The target is a pyridine nucleotide-disulphide oxidoreductase family protein from Clostridiaceae, or possibly one domain of it.

Target sequence: MIKEKVLDLANHISNKKRGSKNEIKATDPEYMILELVVTNEMAEVALCMEIRKKVTAKEIAPLCGKALEETTKRLLELAEAGVCFVNQVDGIDIFWYDTWVPGIMEMMVNNKKNVKKYPQIARAFEAYGRVR

Starting binder: SKKLDKIAKEFGLTKKEQKEYKKFVKKFGLDNLDDLIVKFLDSKDEDEKERLVKKSMKLLKKAYDNNDFDEDDYDIIALIMISLVGAYYKALNQ

Here is the predicted structure of the unmutated complex.
Amino acid sequence: MIKEKVLDLANHISNKKRGSKNEIKATDPEYMILELVVTNEMAEVALCMEIRKKVTAKEIAPLCGKALEETTKRLLELAEAGVCFVNQVDGIDIFWYDTWVPGIMEMMVNNKKNVKKYPQIARAFEAYGRVR
Amino acid sequence: SKKLDKIAKEFGLTKKEQKEYKKFVKKFGLDNLDDLIVKFLDSKDEDEKERLVKKSMKLLKKAYDNNDFDEDDYDIIALIMISLVGAYYKALNQ
């Protein structure tokens, strides 16, 4: 079963739209990278972000129509999965995401549990490098 | 050099890619990168491999963040980072 919001997110990170001529499909490495570590609930929050735009949970929560507490949880899960960066400024967490490479790929390296659990992520990035 | 030969063998770099890698390292002053990668490849200690891959990735990301990359720069940084990640995943899944 395809995680529809995760597929939307793969397109979003790639600056593409589902239904377009050059869309990211569920058979593409971008989706295969994400679907292992991202839920639809996480993706719904990330879809409200823009590439390299730093945001707080307070700023994103109204955009995704979710409570602040749930939005914060999903952003921290995204950072733990390596999909977005997090940095703390004056006691406040600031989140952003960047490209597939550099960006997401090196952030995913930081989660050693996922590195051990999902060797197929490395193969998906290898496939990404061949087609992109 | 002996370090570049090892890197090229382990990452499967063509002669053209080796030339581009050398140019990239020189262009962005990444003098320590070869040493970091070779130490990573030679290490048998999982914690040391983790430290070295993270350090190598951080060096590469910093070069990306602080400089204007042309198309060739994007191609070679992606190749090296993907090769490093592939080697690290393989090491942790053996």

The site is mostly helical, running from target M105 to G129, with nearby loops contributing R52, D98, V101, P102 and R132. Our 94-residue minibinder meets it with its fourth and fifth helices. All structures and binding effects here are computed, not measured. Each mutant is built on and compared with the working design, the best one so far.

## M81F

Binder M81, in helix 5, lies against target V101, P102, M105 and E106. With phenylalanine there, the binder should bind far less avidly than the starting design. The ring keeps V101 and P102 but loses the other two, perhaps because it cannot follow the surface as flexible methionine does.

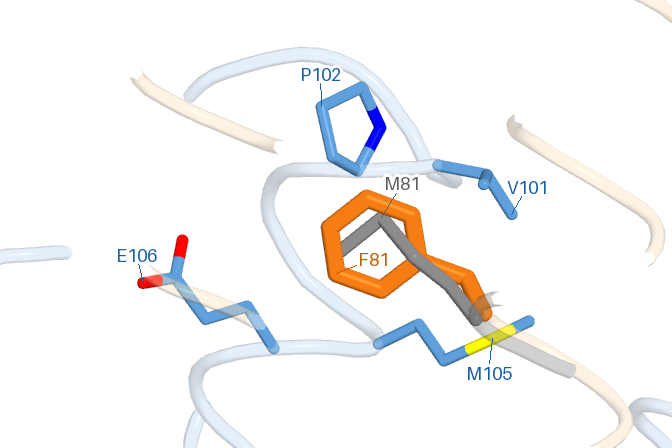
M81F beside target V101, P102, M105 and E106, with the old side chain gray, the new one orange and target residues blue. These views use one predicted model apiece and draw its polar contacts as dashes; only those that persist from model to model count as bonds in the text.

## E50D

In helix 4, binder E50 forms a salt bridge with target K112. The complex with E50D is likely looser than with the working design. Aspartate has the same charge but makes no lasting target contact, probably because it is one carbon shorter.

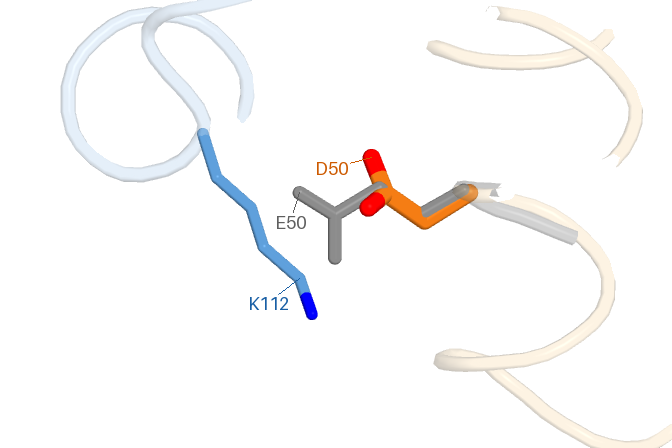
E50D and target K112.

## A78L

Binder A78, in helix 5, only grazes target V101. With A78L included, the binder is predicted to outbind the working design. Leucine nestles against V101, Y128 and R132, apparently filling space that alanine leaves empty. Binder Y74 and D75 also pick up target R132, and I82 reaches F125, although M81 loses M105. A78L joins the working design.

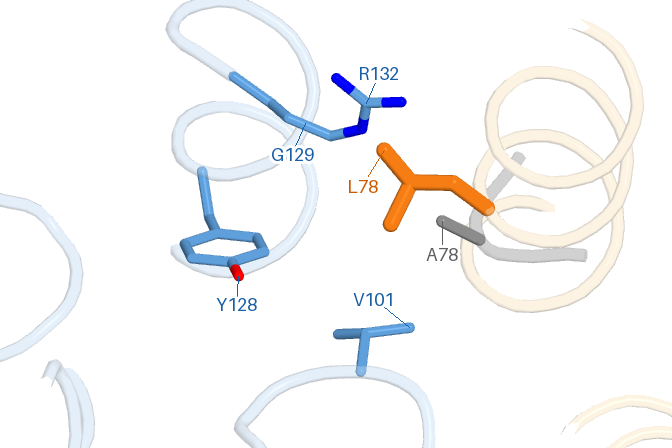
A78L with target V101, Y128, G129 and R132.

## Y74R

Binder Y74, also in helix 5, hydrogen-bonds to the backbone of target V101 and rests against R132. Swapping it for arginine gives a much looser binder in the model. R74 finds no stable partner, and the binder's salt bridges to target D98 and R132 disappear. A positive charge is probably a poor neighbour for R132.

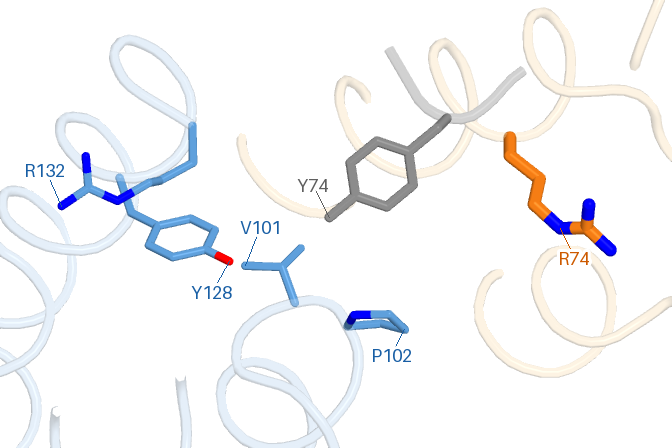
Y74R with target V101, P102, Y128 and R132.

## Y89W

Further along helix 5, binder Y89 sits among target V115, Y118, P119, I121 and A122. The Y89W mutant shows sharply reduced predicted binding. Tryptophan keeps most of those neighbours, adds V109 and hydrogen-bonds to the backbone of V115 and Y118. These contacts don't explain the drop.

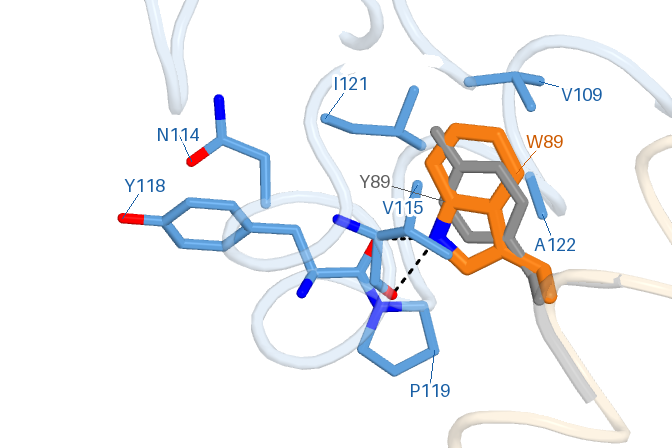
Y89W with target V109, V115, Y118, P119, I121 and A122.

## K61P

Binder K61, in helix 4, pairs with target D98 and leans on P102 and E106. Once it becomes proline, the binder is expected to grip far more loosely. The model cannot place this mutant reliably. Proline removes the charge and lacks the backbone NH that a helix needs, and either could be responsible.

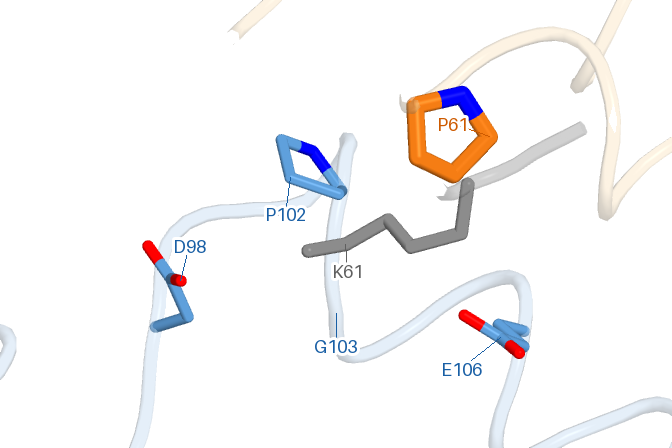
K61P with target D98, P102 and E106.

## I82K

Binder I82, in helix 5, touches target M105, F125 and E126. The lysine mutant should bind far less avidly than the working design. Its position on the target is uncertain, so there are no new contacts to read. A charge likely sits badly beside methionine and phenylalanine, even with E126 nearby.

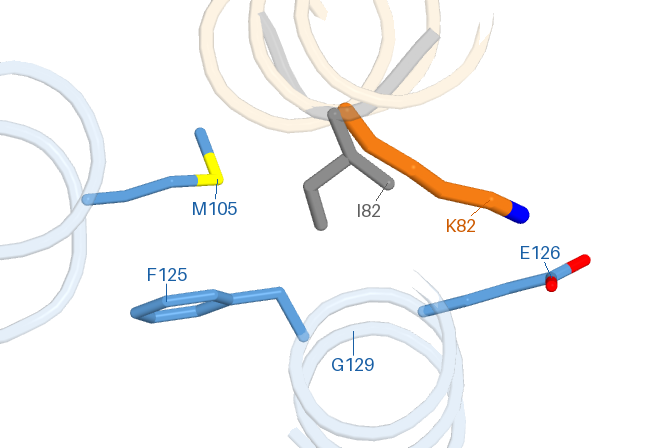
I82K overlaid on the earlier design's pose, with target M105, F125 and E126.

## E50D alongside L78

E50D returns, now in a binder carrying L78, where E50 still pairs with target K112. The complex is again likely looser. This time aspartate touches K112, but without a salt bridge. Both attempts suggest that the pairing needs glutamate's reach.

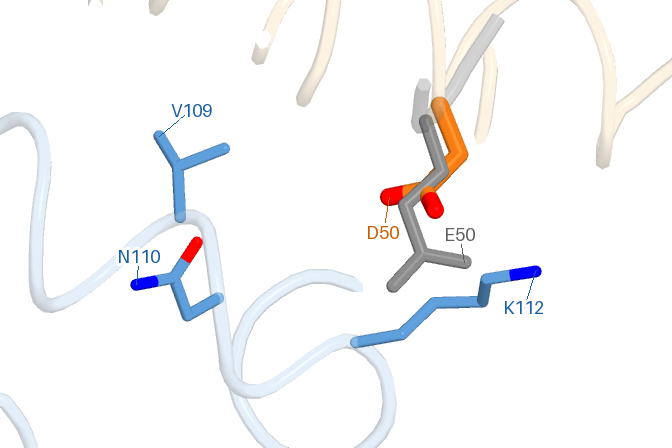
E50D with target V109, N110 and K112.

## Y64L

Binder Y64, in helix 4, rests on target P102. With leucine in its place, the binder is predicted to fall far short of the working design. Leucine still touches P102, but binder K61 loses its salt bridge to D98 and Y74 slips off R132. Aromatic rings stack well on proline, and this one may also steady the surrounding contacts.

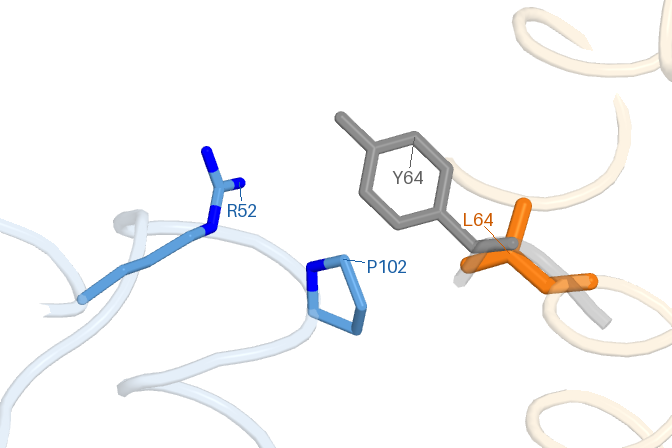
Y64L with target R52 and P102.

## E46Q

Binder E46, in helix 4, makes salt bridges to target K112 and K116. Replacing it with glutamine yields a much looser modelled complex. Q46 holds neither lysine, binder L92 loses both as well, and Y89 loses target Y118. Glutamine is about the same size as glutamate, which points to the missing charge.

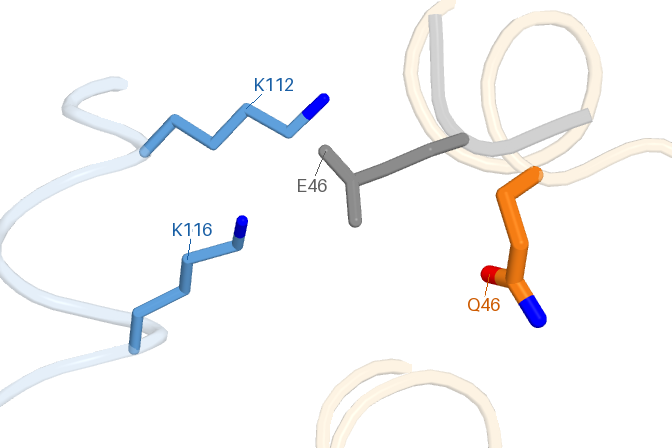
E46Q with target K112 and K116.

## Y64E

Here binder Y64, the ring on target P102, becomes glutamate. This mutant shows greatly reduced computed binding, and the model settles on no trustworthy arrangement. A charged side chain presumably cannot replace the ring's broad, flat contact with proline.

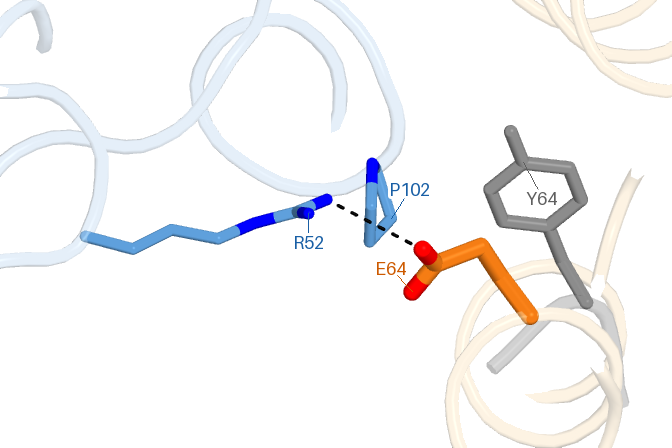
Y64E with target R52 and P102.

## I77L

Binder I77, in helix 5, now only brushes target P102. Once it becomes leucine, the binder should grip more tightly than the working design. L77 settles against P102, and neighbouring L78 gains target G129. Leucine branches further from the backbone and suits helices better, which may improve the fit at no extra size. I77L is carried forward with A78L.

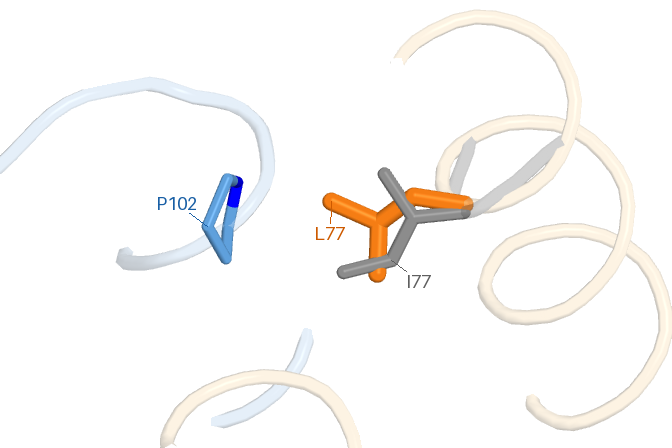
I77L and target P102.

## G86A

Binder G86, in helix 5, makes only glancing contact with target A122. The alanine mutant should bind less avidly than the working design. Its methyl group just skims A122 and E126. Alanine usually stabilises helices relative to glycine, and the contacts offer no clear reason for the loss.

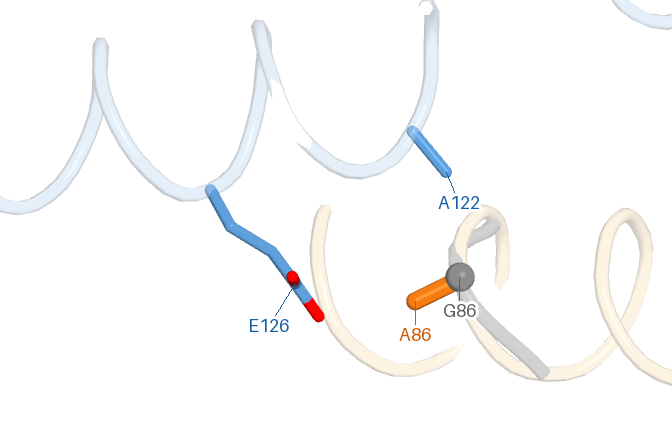
G86A with target A122 and E126.

## F28Y

Binder F28 lies in helix 2 and has no sustained contact with the target. The complex with F28Y is likely far looser. Tyrosine stays clear of the target too, yet binder D75 and L78 lose R132, while helix 4 gains contacts with target V109 and N110. The added hydroxyl may disturb the binder's own packing and shift its binding helices.

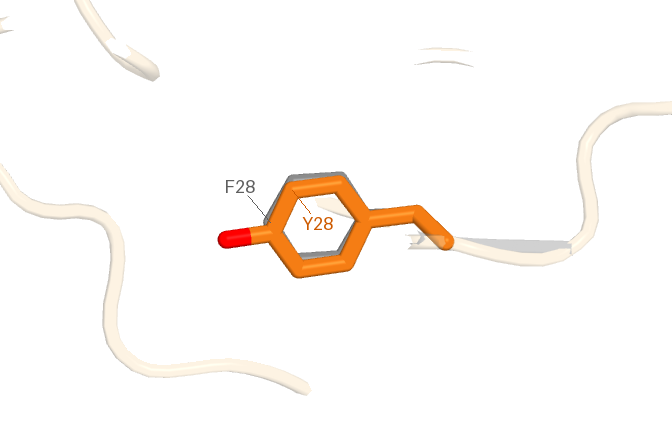
F28Y, with the old binder overlaid on the new pose and no target residue close enough to draw.

## I82R

Binder I82, against target M105, F125 and E126, now becomes arginine. With this mutation, the binder is expected to underperform the working design badly. Arginine lies along M105, F125 and Y128, but the binder's E46, K61 and D75 lose their salt bridges to K112, D98 and R132, respectively. As with lysine, a long, charged side chain seems ill-suited to this largely hydrophobic patch.

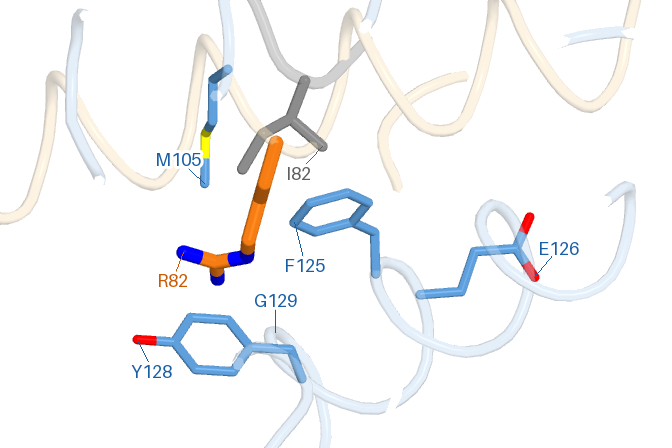
I82R with target M105, F125, E126 and Y128.

## V85L

Binder V85, in helix 5, contacts target M105 and V109. Leucine here makes a looser binder in the model. It keeps M105 but trades V109 for A122 and F125, while binder I82 loses M105 and D75 loses its salt bridge to R132. The extra bulk may nudge the helix out of place.

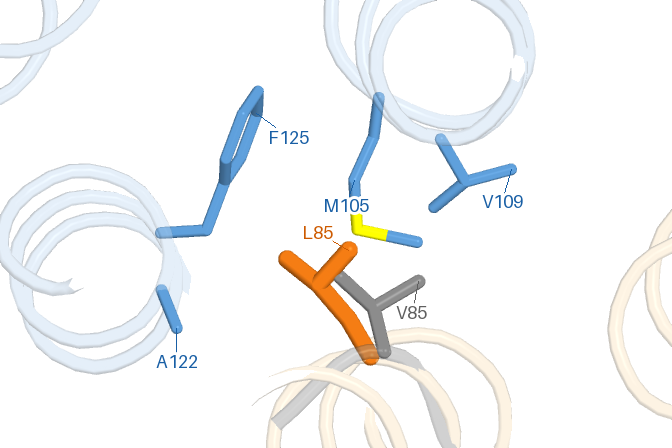
V85L with target M105, V109, A122 and F125.

## E46D

Binder E46, the partner of target K112 and K116, is shortened to aspartate. The mutant shows reduced predicted binding, with D46 hardly reaching either lysine. The loss is milder than it was for E46Q on the earlier working design, suggesting that charge matters most but length counts too.

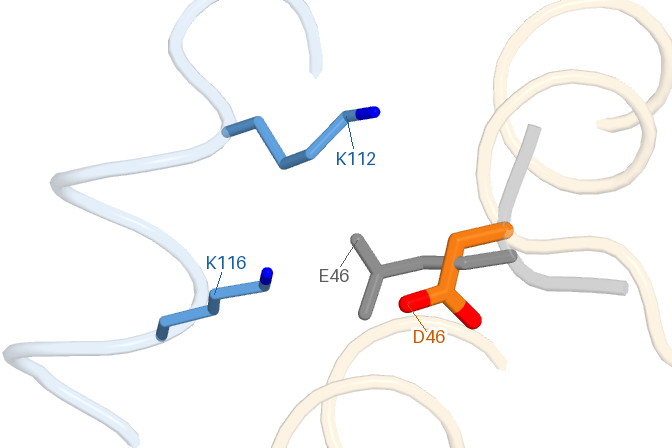
E46D with target K112 and K116.

## G86L

Binder G86, which grazes target A122, becomes leucine. The binder should now grip about as tightly as the working design. Leucine presses against A122 and E126, but binder V85 loses V109 and Y89 loses Y118, so gains and losses may cancel. Because leucine is tolerated, simple crowding is unlikely to explain the alanine result. The working design keeps glycine.

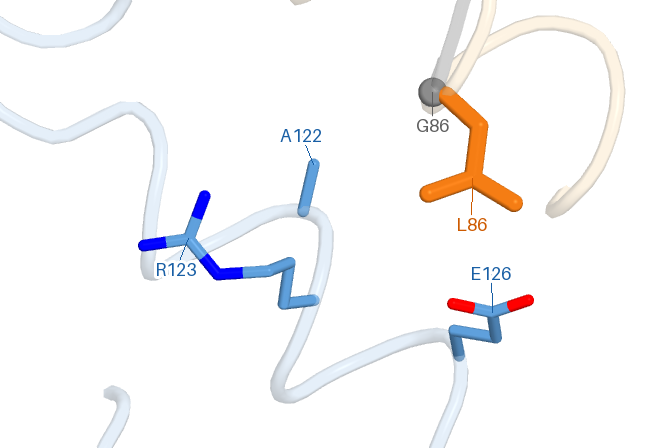
G86L with target A122, R123 and E126.

## Y64R

Binder Y64 gives up its ring on target P102 for arginine. This mutant should bind far less avidly, and the model finds no dependable placement for it. With leucine, glutamate and arginine all faring badly, the likely common cause is the loss of tyrosine's flat aromatic surface.

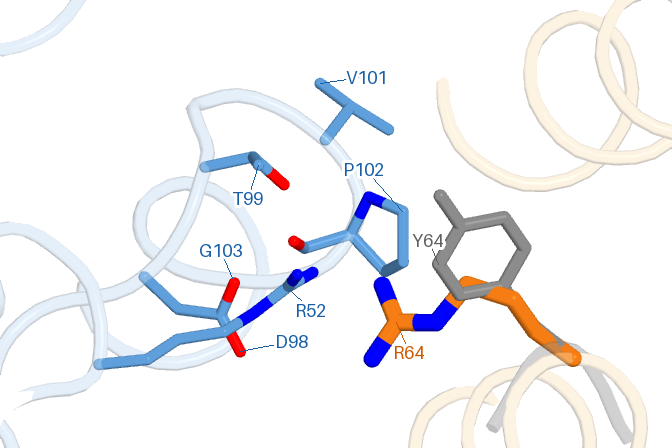
Y64R overlaid on the earlier design's pose, with target R52, D98, V101 and P102.

## What the target wants

The best design carries A78L and I77L, and is predicted to bind better than the starting binder, with a confidently modelled interface.

Final binder: SKKLDKIAKEFGLTKKEQKEYKKFVKKFGLDNLDDLIVKFLDSKDEDEKERLVKKSMKLLKKAYDNNDFDEDDYDILLLIMISLVGAYYKALNQ

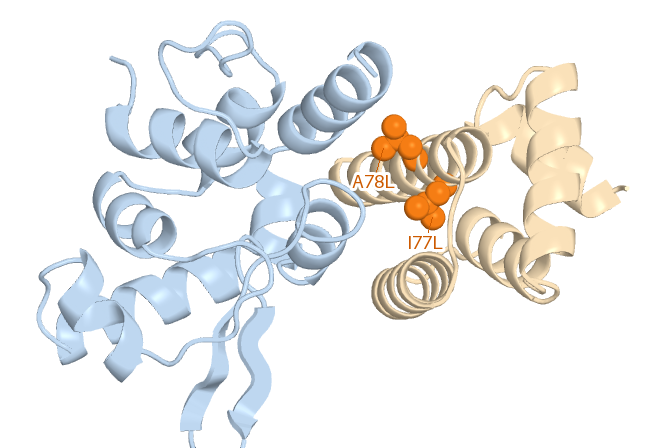
The final complex, with the target pale blue, the binder pale orange and the side chains changed from the start as orange spheres.

The predictions favor a hydrophobic stripe along binder helix 5. Leucines at 77 and 78 take up slack against target P102 and the patch formed by V101, Y128 and R132. Positions that are already well packed prefer what they have: flexible M81, hydrophobic I82, compact V85, and Y89 against the stretch from target V115 to A122. Binder Y88, L92 and N93 extend this surface but are untested.

Around the stripe, the predictions favor tyrosines at binder 64 and 74, facing target P102 and R132, and full-length glutamates at 46 and 50 for the target's lysines, K112 and K116. Binder K61 and D75 add salt bridges to target D98 and R132, and these often vanish in mutants predicted to be weaker.

The changes to avoid, on these predictions, are shortened or neutralised glutamates, positive charge at binder 74 or 82, proline at 61, replacement of the ring at 64, and extra bulk at 81, 85 or 89. Neither mutation at 86 helps, and F28, though away from the interface, is best left alone.